Nanobody recognition of a mixed aromatic and charged surface on a sulfur carrier protein

A surface that places exposed hydrophobic side chains beside charged ones poses a chemical problem: a binder must cover the former without stripping the latter of water and leaving them unpaired. The molybdopterin synthase sulfur carrier subunit from Corynebacterium offers such a site, with phenylalanines and a leucine bordered by acidic and basic residues. Every structure and binding outcome described here was computed, not measured.

The target sequence was: MRPITVRFFAAAADAAGTSETTLEIPENAQLAEALDLLEQRFPSLASIHPHCTVFINDAHTENQDLSDARTMDILPPFAGG

The starting nanobody (VHH) was: QVQLVESGGGLVQPGGSLRLSCAASGFTFRLYSMNWYRQVPGQGLEWVTSITKDGEITYADSVKGRFTVSRDNPKSTVSLQMNSLKPEDTGVYYCMAFSRDEHQEFHWGQGTQVTVSS

Residues are numbered sequentially along each chain, not by an antibody convention. Initially, the binder's CDR3 laid Phe98, Gln104 and Phe106 against target Phe9, while its Arg100 formed a salt bridge with target Asp73. Framework residues Leu45, Tyr94 and Trp108 covered target Phe78. A script chose replacements, always in the binder, and each variant was built on and compared with the running best.

R100N/F106D was predicted to weaken binding. It removed the Arg100 salt bridge and put a carboxylate where Phe106 had rested on target Phe9, Leu75 and Pro76. Either change could have been costly, and no reliable pose emerged.

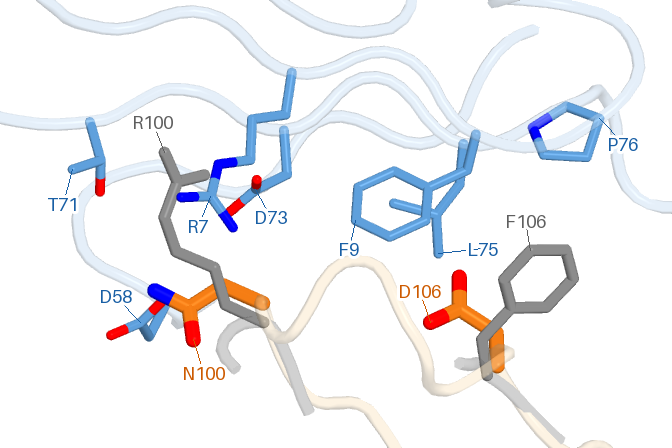
R100N/F106D laid onto the earlier pose near target Phe9, Asp73 and Leu75, with old side chains gray, new ones orange and target residues blue. In every panel, a dashed line is a polar contact in that particular model; only those that persist from model to model count as bonds in the text.

When introduced into the binder, S33R/Q104M impaired modelled binding. Ser33 in CDR1 had only grazed target Asp58, and Gln104 had lain against target Phe9. Arginine and methionine might seem suitable partners for these residues, but the complex could not be placed with confidence.

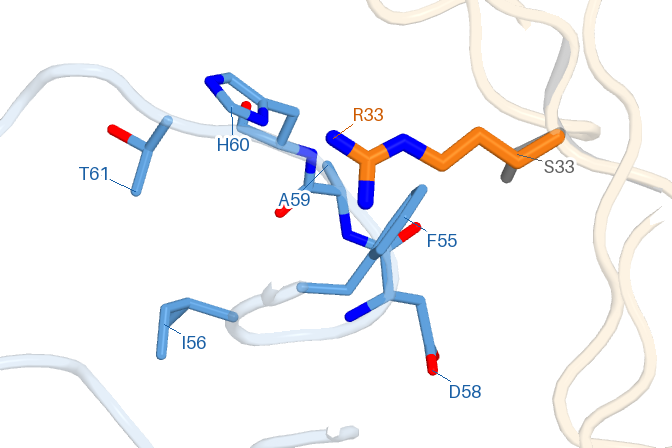
S33R laid onto the earlier pose near target Phe55, Asp58 and His60.

The predicted effect of S33G/R100K/D101M was weaker binding. Asp101 in CDR3 had no persistent contact, and Ser33 only a marginal one. Lysine kept the charge of Arg100 but not its broad guanidinium group, which may have mattered beside target Asp73, although the uncertain pose left this open.

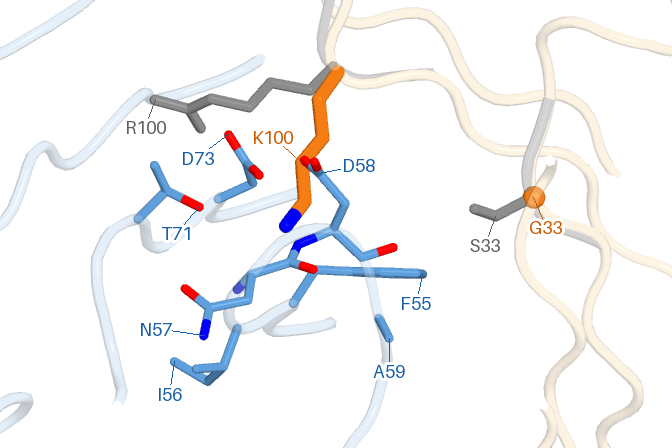
R100K and S33G laid onto the earlier pose near target Asp58, Thr71 and Asp73.

N35V/S50Q/Q104L was classed as reducing predicted affinity. Asn35 in CDR1 had touched target Phe55, Ser50 in CDR2 had brushed His60, and Gln104 had met Phe9. Placing more hydrophobic side chains beside two aromatic rings did not yield a dependable pose.

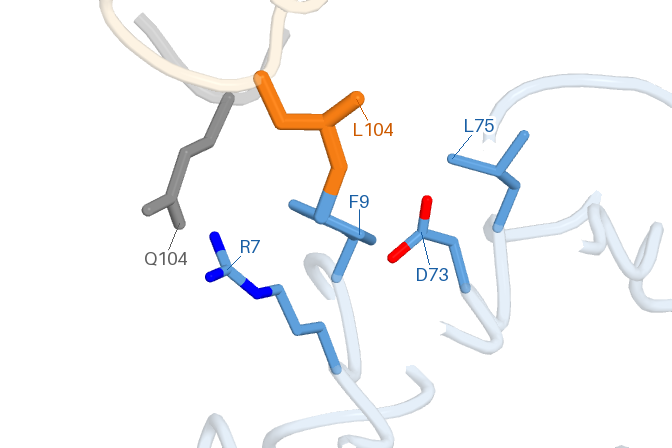
Q104L near target Arg7, Phe9 and Leu75.

Following T52I/F98W, computed binding was reduced. Thr52 in CDR2 had scarcely reached target Ala59, whereas Phe98 sat centrally among target Phe9, Phe55, Asp73 and Leu75. The larger indole may have crowded that space, but the model settled on no clear arrangement.

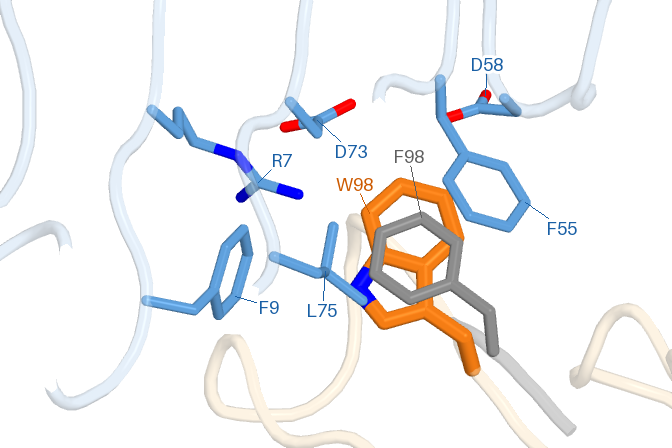
F98W among target Phe9, Phe55, Asp73 and Leu75.

F98M/Q104G was expected to weaken binding. It altered two contacts with target Phe9, exchanging a ring for a flexible chain and deleting the glutamine side chain. Lost packing or a looser CDR3 could explain the poorly defined complex.

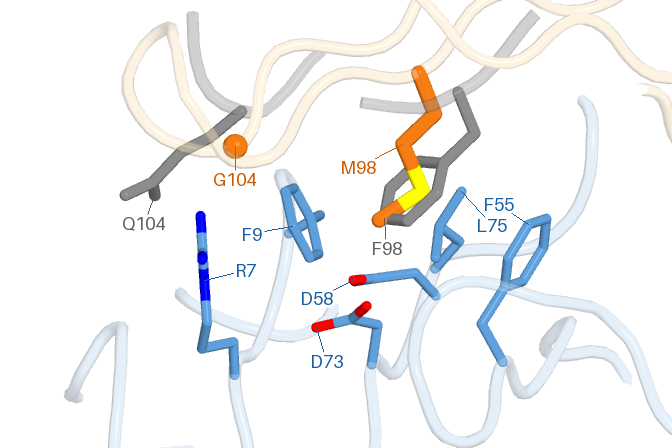
F98M/Q104G near target Phe9, Phe55 and Leu75.

In this binder, E105D/F106M impaired predicted binding, and no credible pose was found. Glu105 had been at the fringe of target Phe9, while Phe106 had covered Phe9, Leu75 and Pro76. Methionine may have been a poor substitute for a flat ring there.

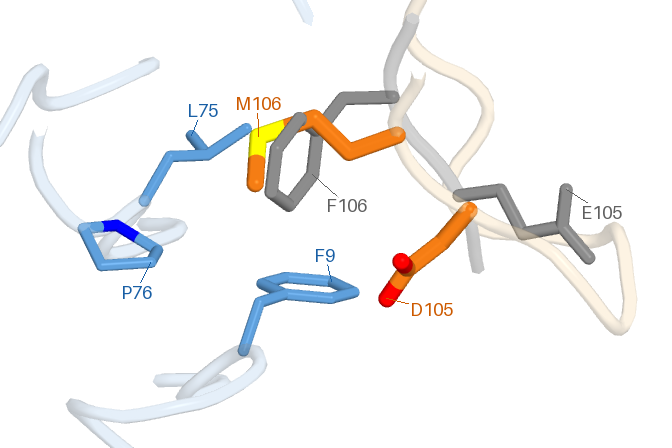
F106M and E105D near target Phe9, Leu75 and Pro76.

The computed result of S33P/F98G/R100S was weaker binding. The variant constrained CDR1 near target Asp58, emptied the central position held by Phe98 and lost the charge paired with target Asp73. Its placement was unresolved, so these costs could not be separated.

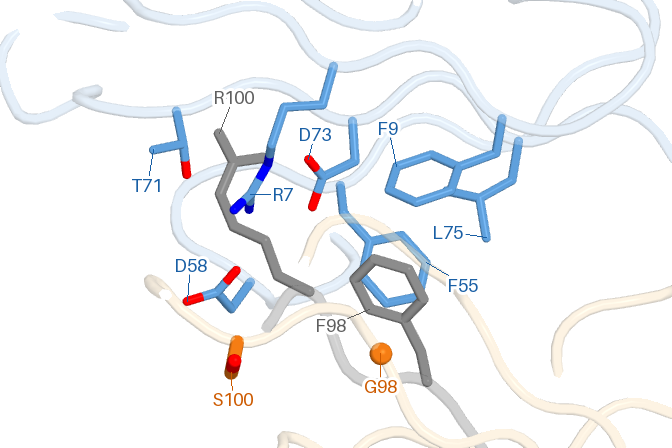
R100S and F98G near target Phe9, Phe55 and Asp73.

F98S/R100E/Q104L was rated as lowering computed affinity, again without a trustworthy pose. Serine offered little to the hydrophobic residues around Phe98, and glutamate at position 100 would plausibly repel target Asp73. Leucine also replaced the glutamine that had met target Phe9.

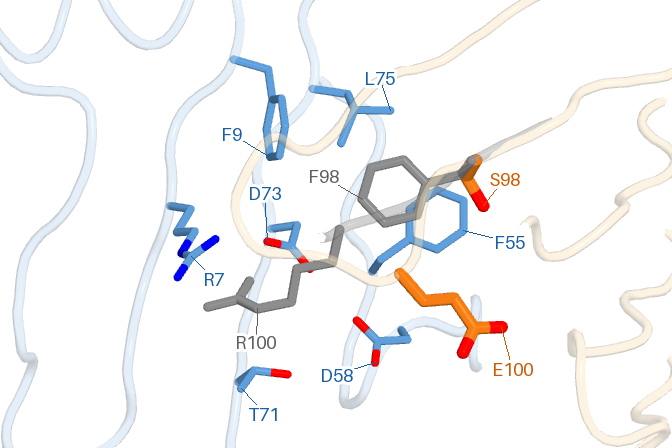
R100E and F98S laid onto the earlier pose near target Phe9, Asp58 and Asp73.

Following E102P/E105D, predicted binding was enhanced, and the variant became the running best. Position 102 made no lasting contact before or after, and position 105 still only skimmed target Phe9. Binder Arg100, however, gained a salt bridge with target Asp58. The effect was perhaps indirect, with proline restricting the conformations of CDR3, although neither replacement was tested alone.

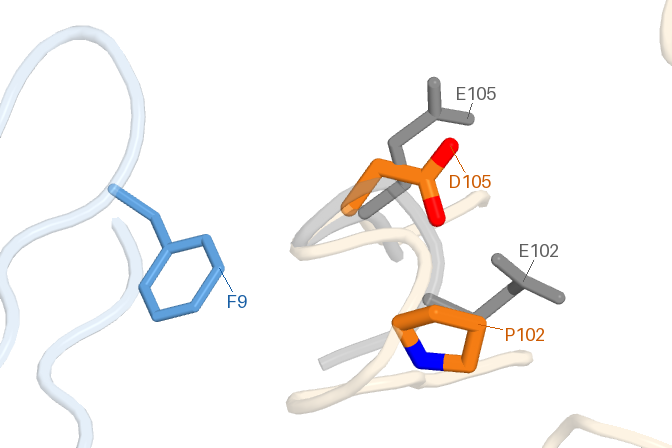
E105D and E102P with target Phe9.

N35Y/F98W/R100L was predicted to weaken binding greatly. It crowded two larger rings toward target Phe55, where Asn35 and Phe98 had packed, and removed an arginine that now bridged target Asp58 and Asp73. No convincing complex remained.

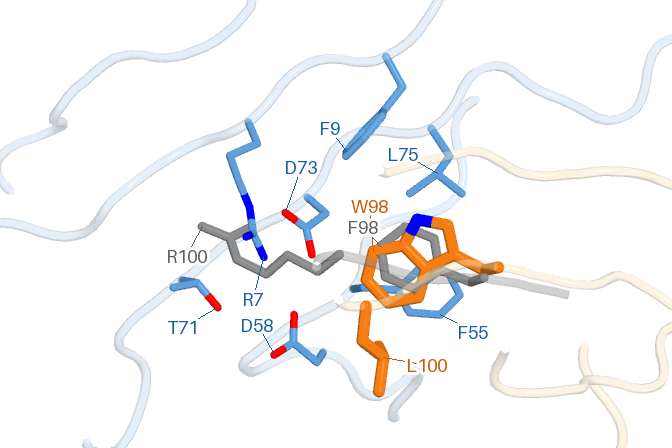
F98W and R100L near target Phe55, Asp58 and Asp73.

Once introduced, G55E/F98K/F106Y improved modelled binding and was carried forward. Lys98 kept the phenylalanine's contacts with target Phe9, Phe55, Asp73 and Leu75 and added salt bridges to Asp58 and Asp73, despite the nearby positive charge of target Arg7. Its hydrocarbon stem and charged tip appeared to suit this mixed surface. Tyr106 retained target Phe9, Leu75 and Pro76, giving up Ala10 and reaching Phe78, while position 55 in CDR2 still had no steady partner.

The pose also shifted. Binder Ser33 gained a hydrogen bond to the backbone of target Asp58, Tyr37 took over from Tyr94 against target Phe78, and Arg100 ceased to pack on target Thr71 and Asp73. The improvement could be assigned only to the three replacements together.

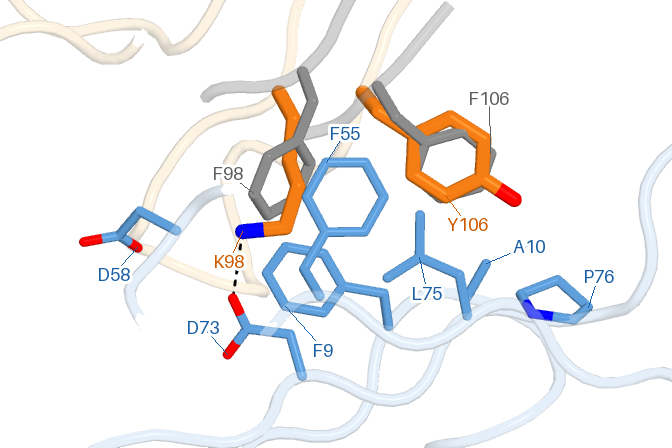
F98K and F106Y near target Phe9, Phe55, Asp58, Asp73 and Leu75.

The expected effect of P102D/H103D was much weaker binding. In the running best, Pro102 had come to rest on target Arg7, Phe9 and Ser19, with His103 just touching Ser19. Neither aspartate held a contact. Binder Gln104 gained hydrogen bonds to the backbone of target Phe8 and Ser19, but Tyr37 and Met96 lost their packing on target Phe78, suggesting that the disturbance spread beyond the loop tip.

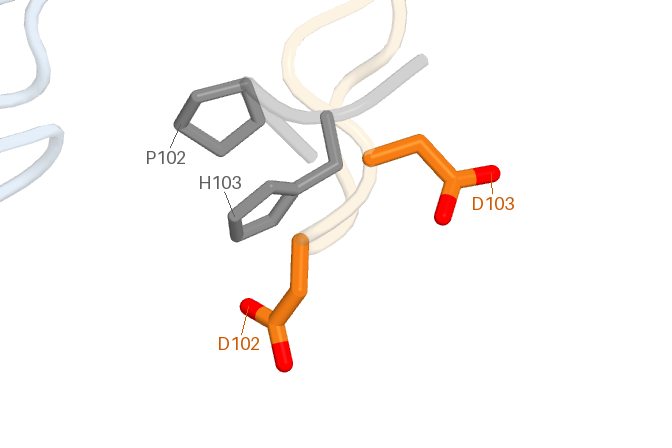
P102D/H103D, with the old binder laid onto the new pose and no target residue close enough to be drawn.

S99A/Y106H was classed as roughly neutral for predicted affinity and was not retained. Ala99 packed on target Phe9, which serine had barely reached, while His106 kept Phe9, Leu75 and Phe78 but lost Pro76. Binder Lys98 also lost contact with Phe9 and Leu75. Gains and losses may have cancelled, and a smaller ring seemed tolerable at position 106.

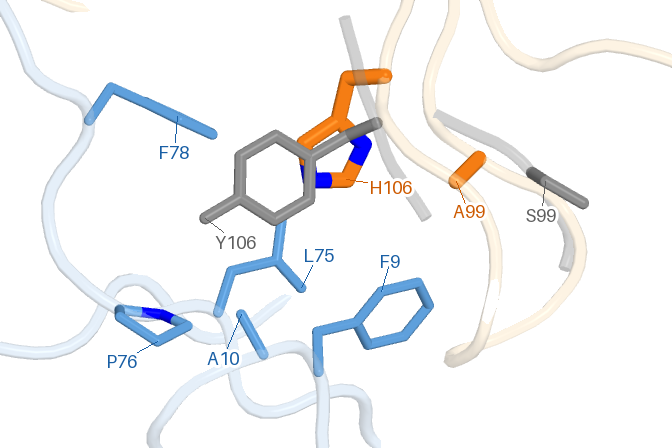
Y106H and S99A near target Phe9, Leu75, Pro76 and Phe78.

Following K98F/D105E, computed binding was sharply reduced and the pose became uncertain. Both replacements restored starting residues. Phenylalanine could not reproduce the lysine's salt bridges with target Asp58 and Asp73, on which the shifted interface may have depended. Asp105 had only grazed target Phe9 and Ala10, but its contribution was not excluded.

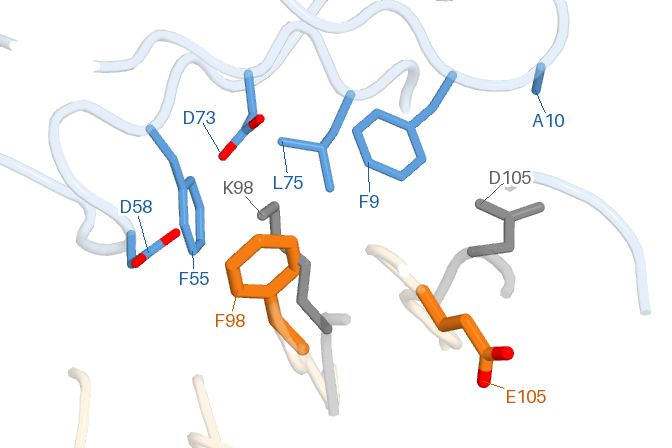
K98F/D105E near target Phe9, Asp58 and Asp73.

S50A/H103D was expected to weaken binding severely, and it gave no dependable pose. Ser50 had packed on target Ala59 and hydrogen-bonded to the backbone of His60, a role for which alanine lacks the hydroxyl. H103D, near target Ser19, had also featured in an earlier large loss, so either replacement could have been responsible.

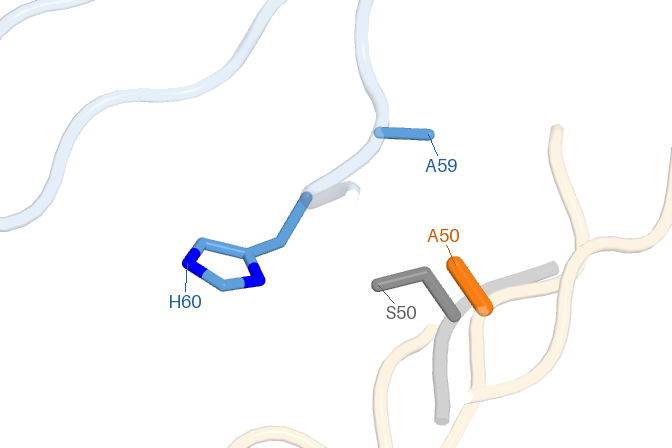
S50A beside target Ala59 and His60.

When added to the binder, T52P/E56D greatly improved predicted binding and gave a new running best. Pro52 kept the threonine's contact with target Asp58 and extended it to Ala59, which Asp56 now touched lightly. Binder Glu55 came to pack on target Asn57. Proline may have shaped CDR2 to fit this target loop, but the contacts did not fully explain so large a gain, particularly as binder Asp54 and Glu55 both approached the like charge of Asp58.

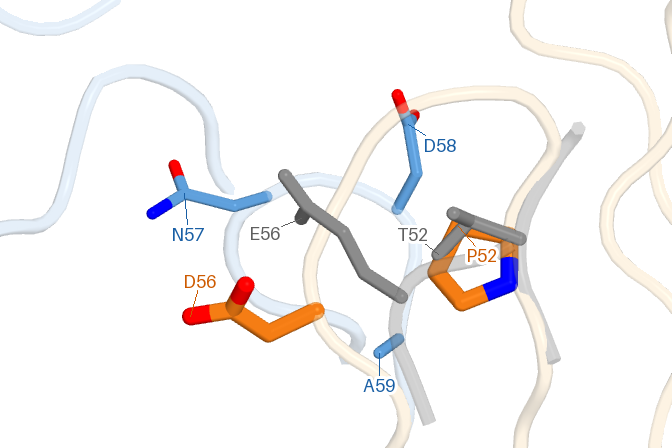
T52P/E56D beside target Asn57, Asp58 and Ala59.

The modelled consequence of S33G/N35V/S99V was far weaker binding. Glycine removed the serine that hydrogen-bonded to the backbone of target Asp58, while branched valines replaced Asn35 against target Phe55 and Ser99 at the edge of Phe9. Without a well-defined complex, their effects could not be distinguished.

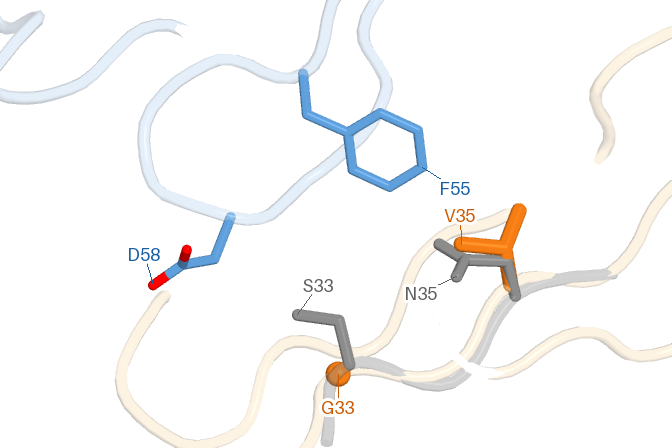
N35V and S33G laid onto the earlier pose near target Phe55 and Asp58.

S50N/R100K was rated as strongly reducing predicted affinity, and its pose was unreliable. Ser50 had bonded to the backbone of target His60, while Arg100 had packed on target Arg7 and formed a salt bridge with Asp58. The pair preserved polarity and charge, which suggested that geometry mattered at one or both positions.

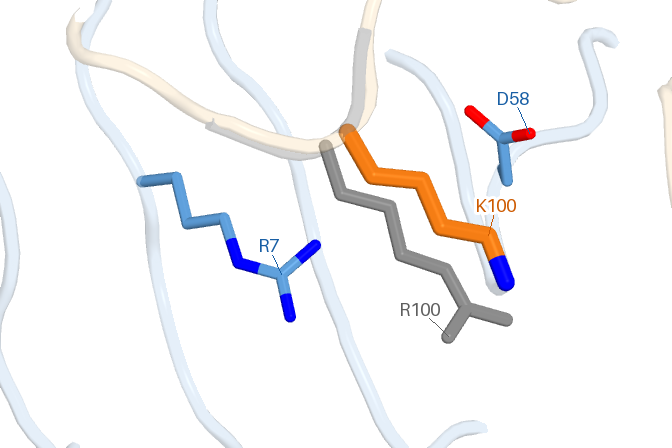
R100K near target Arg7 and Asp58.

The best design overall combined E102P/E105D, G55E/F98K/F106Y and T52P/E56D. It was predicted to bind far better than the starting nanobody, with a confidently modelled interface in which binder Glu55 also formed a salt bridge with target Arg70.

Its sequence was: QVQLVESGGGLVQPGGSLRLSCAASGFTFRLYSMNWYRQVPGQGLEWVTSIPKDEDITYADSVKGRFTVSRDNPKSTVSLQMNSLKPEDTGVYYCMAKSRDPHQDYHWGQGTQVTVSS

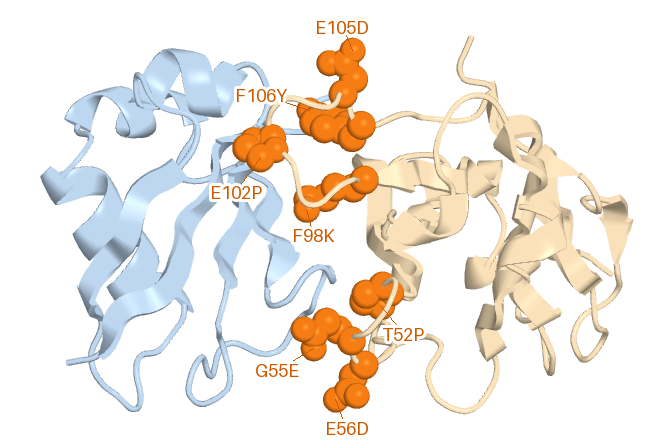
The final complex, with the target pale blue, the binder pale orange and side chains that differ from the start shown as orange spheres.

Because replacements always came in groups, preferences at single positions remain inferences. The predictions favored a CDR3 with Lys98 lying across target Phe9, Phe55 and Leu75 to pair with Asp73, Arg100 paired with target Asp58, and an aromatic ring at position 106 over the hydrophobic patch. They favored prolines at binder positions 52 and 102, small hydroxyl side chains at 33 and 50 for the target backbone at Asp58 and His60, and Asn35 against Phe55. Binder Tyr37, Leu45, Met96 and Trp108 covered target Phe78, although none was varied. The predictions disfavored variants that replaced Arg100, even with lysine, that put tryptophan or a very small residue at 98, that lost the ring at 106, or that placed aspartate at 102 or 103.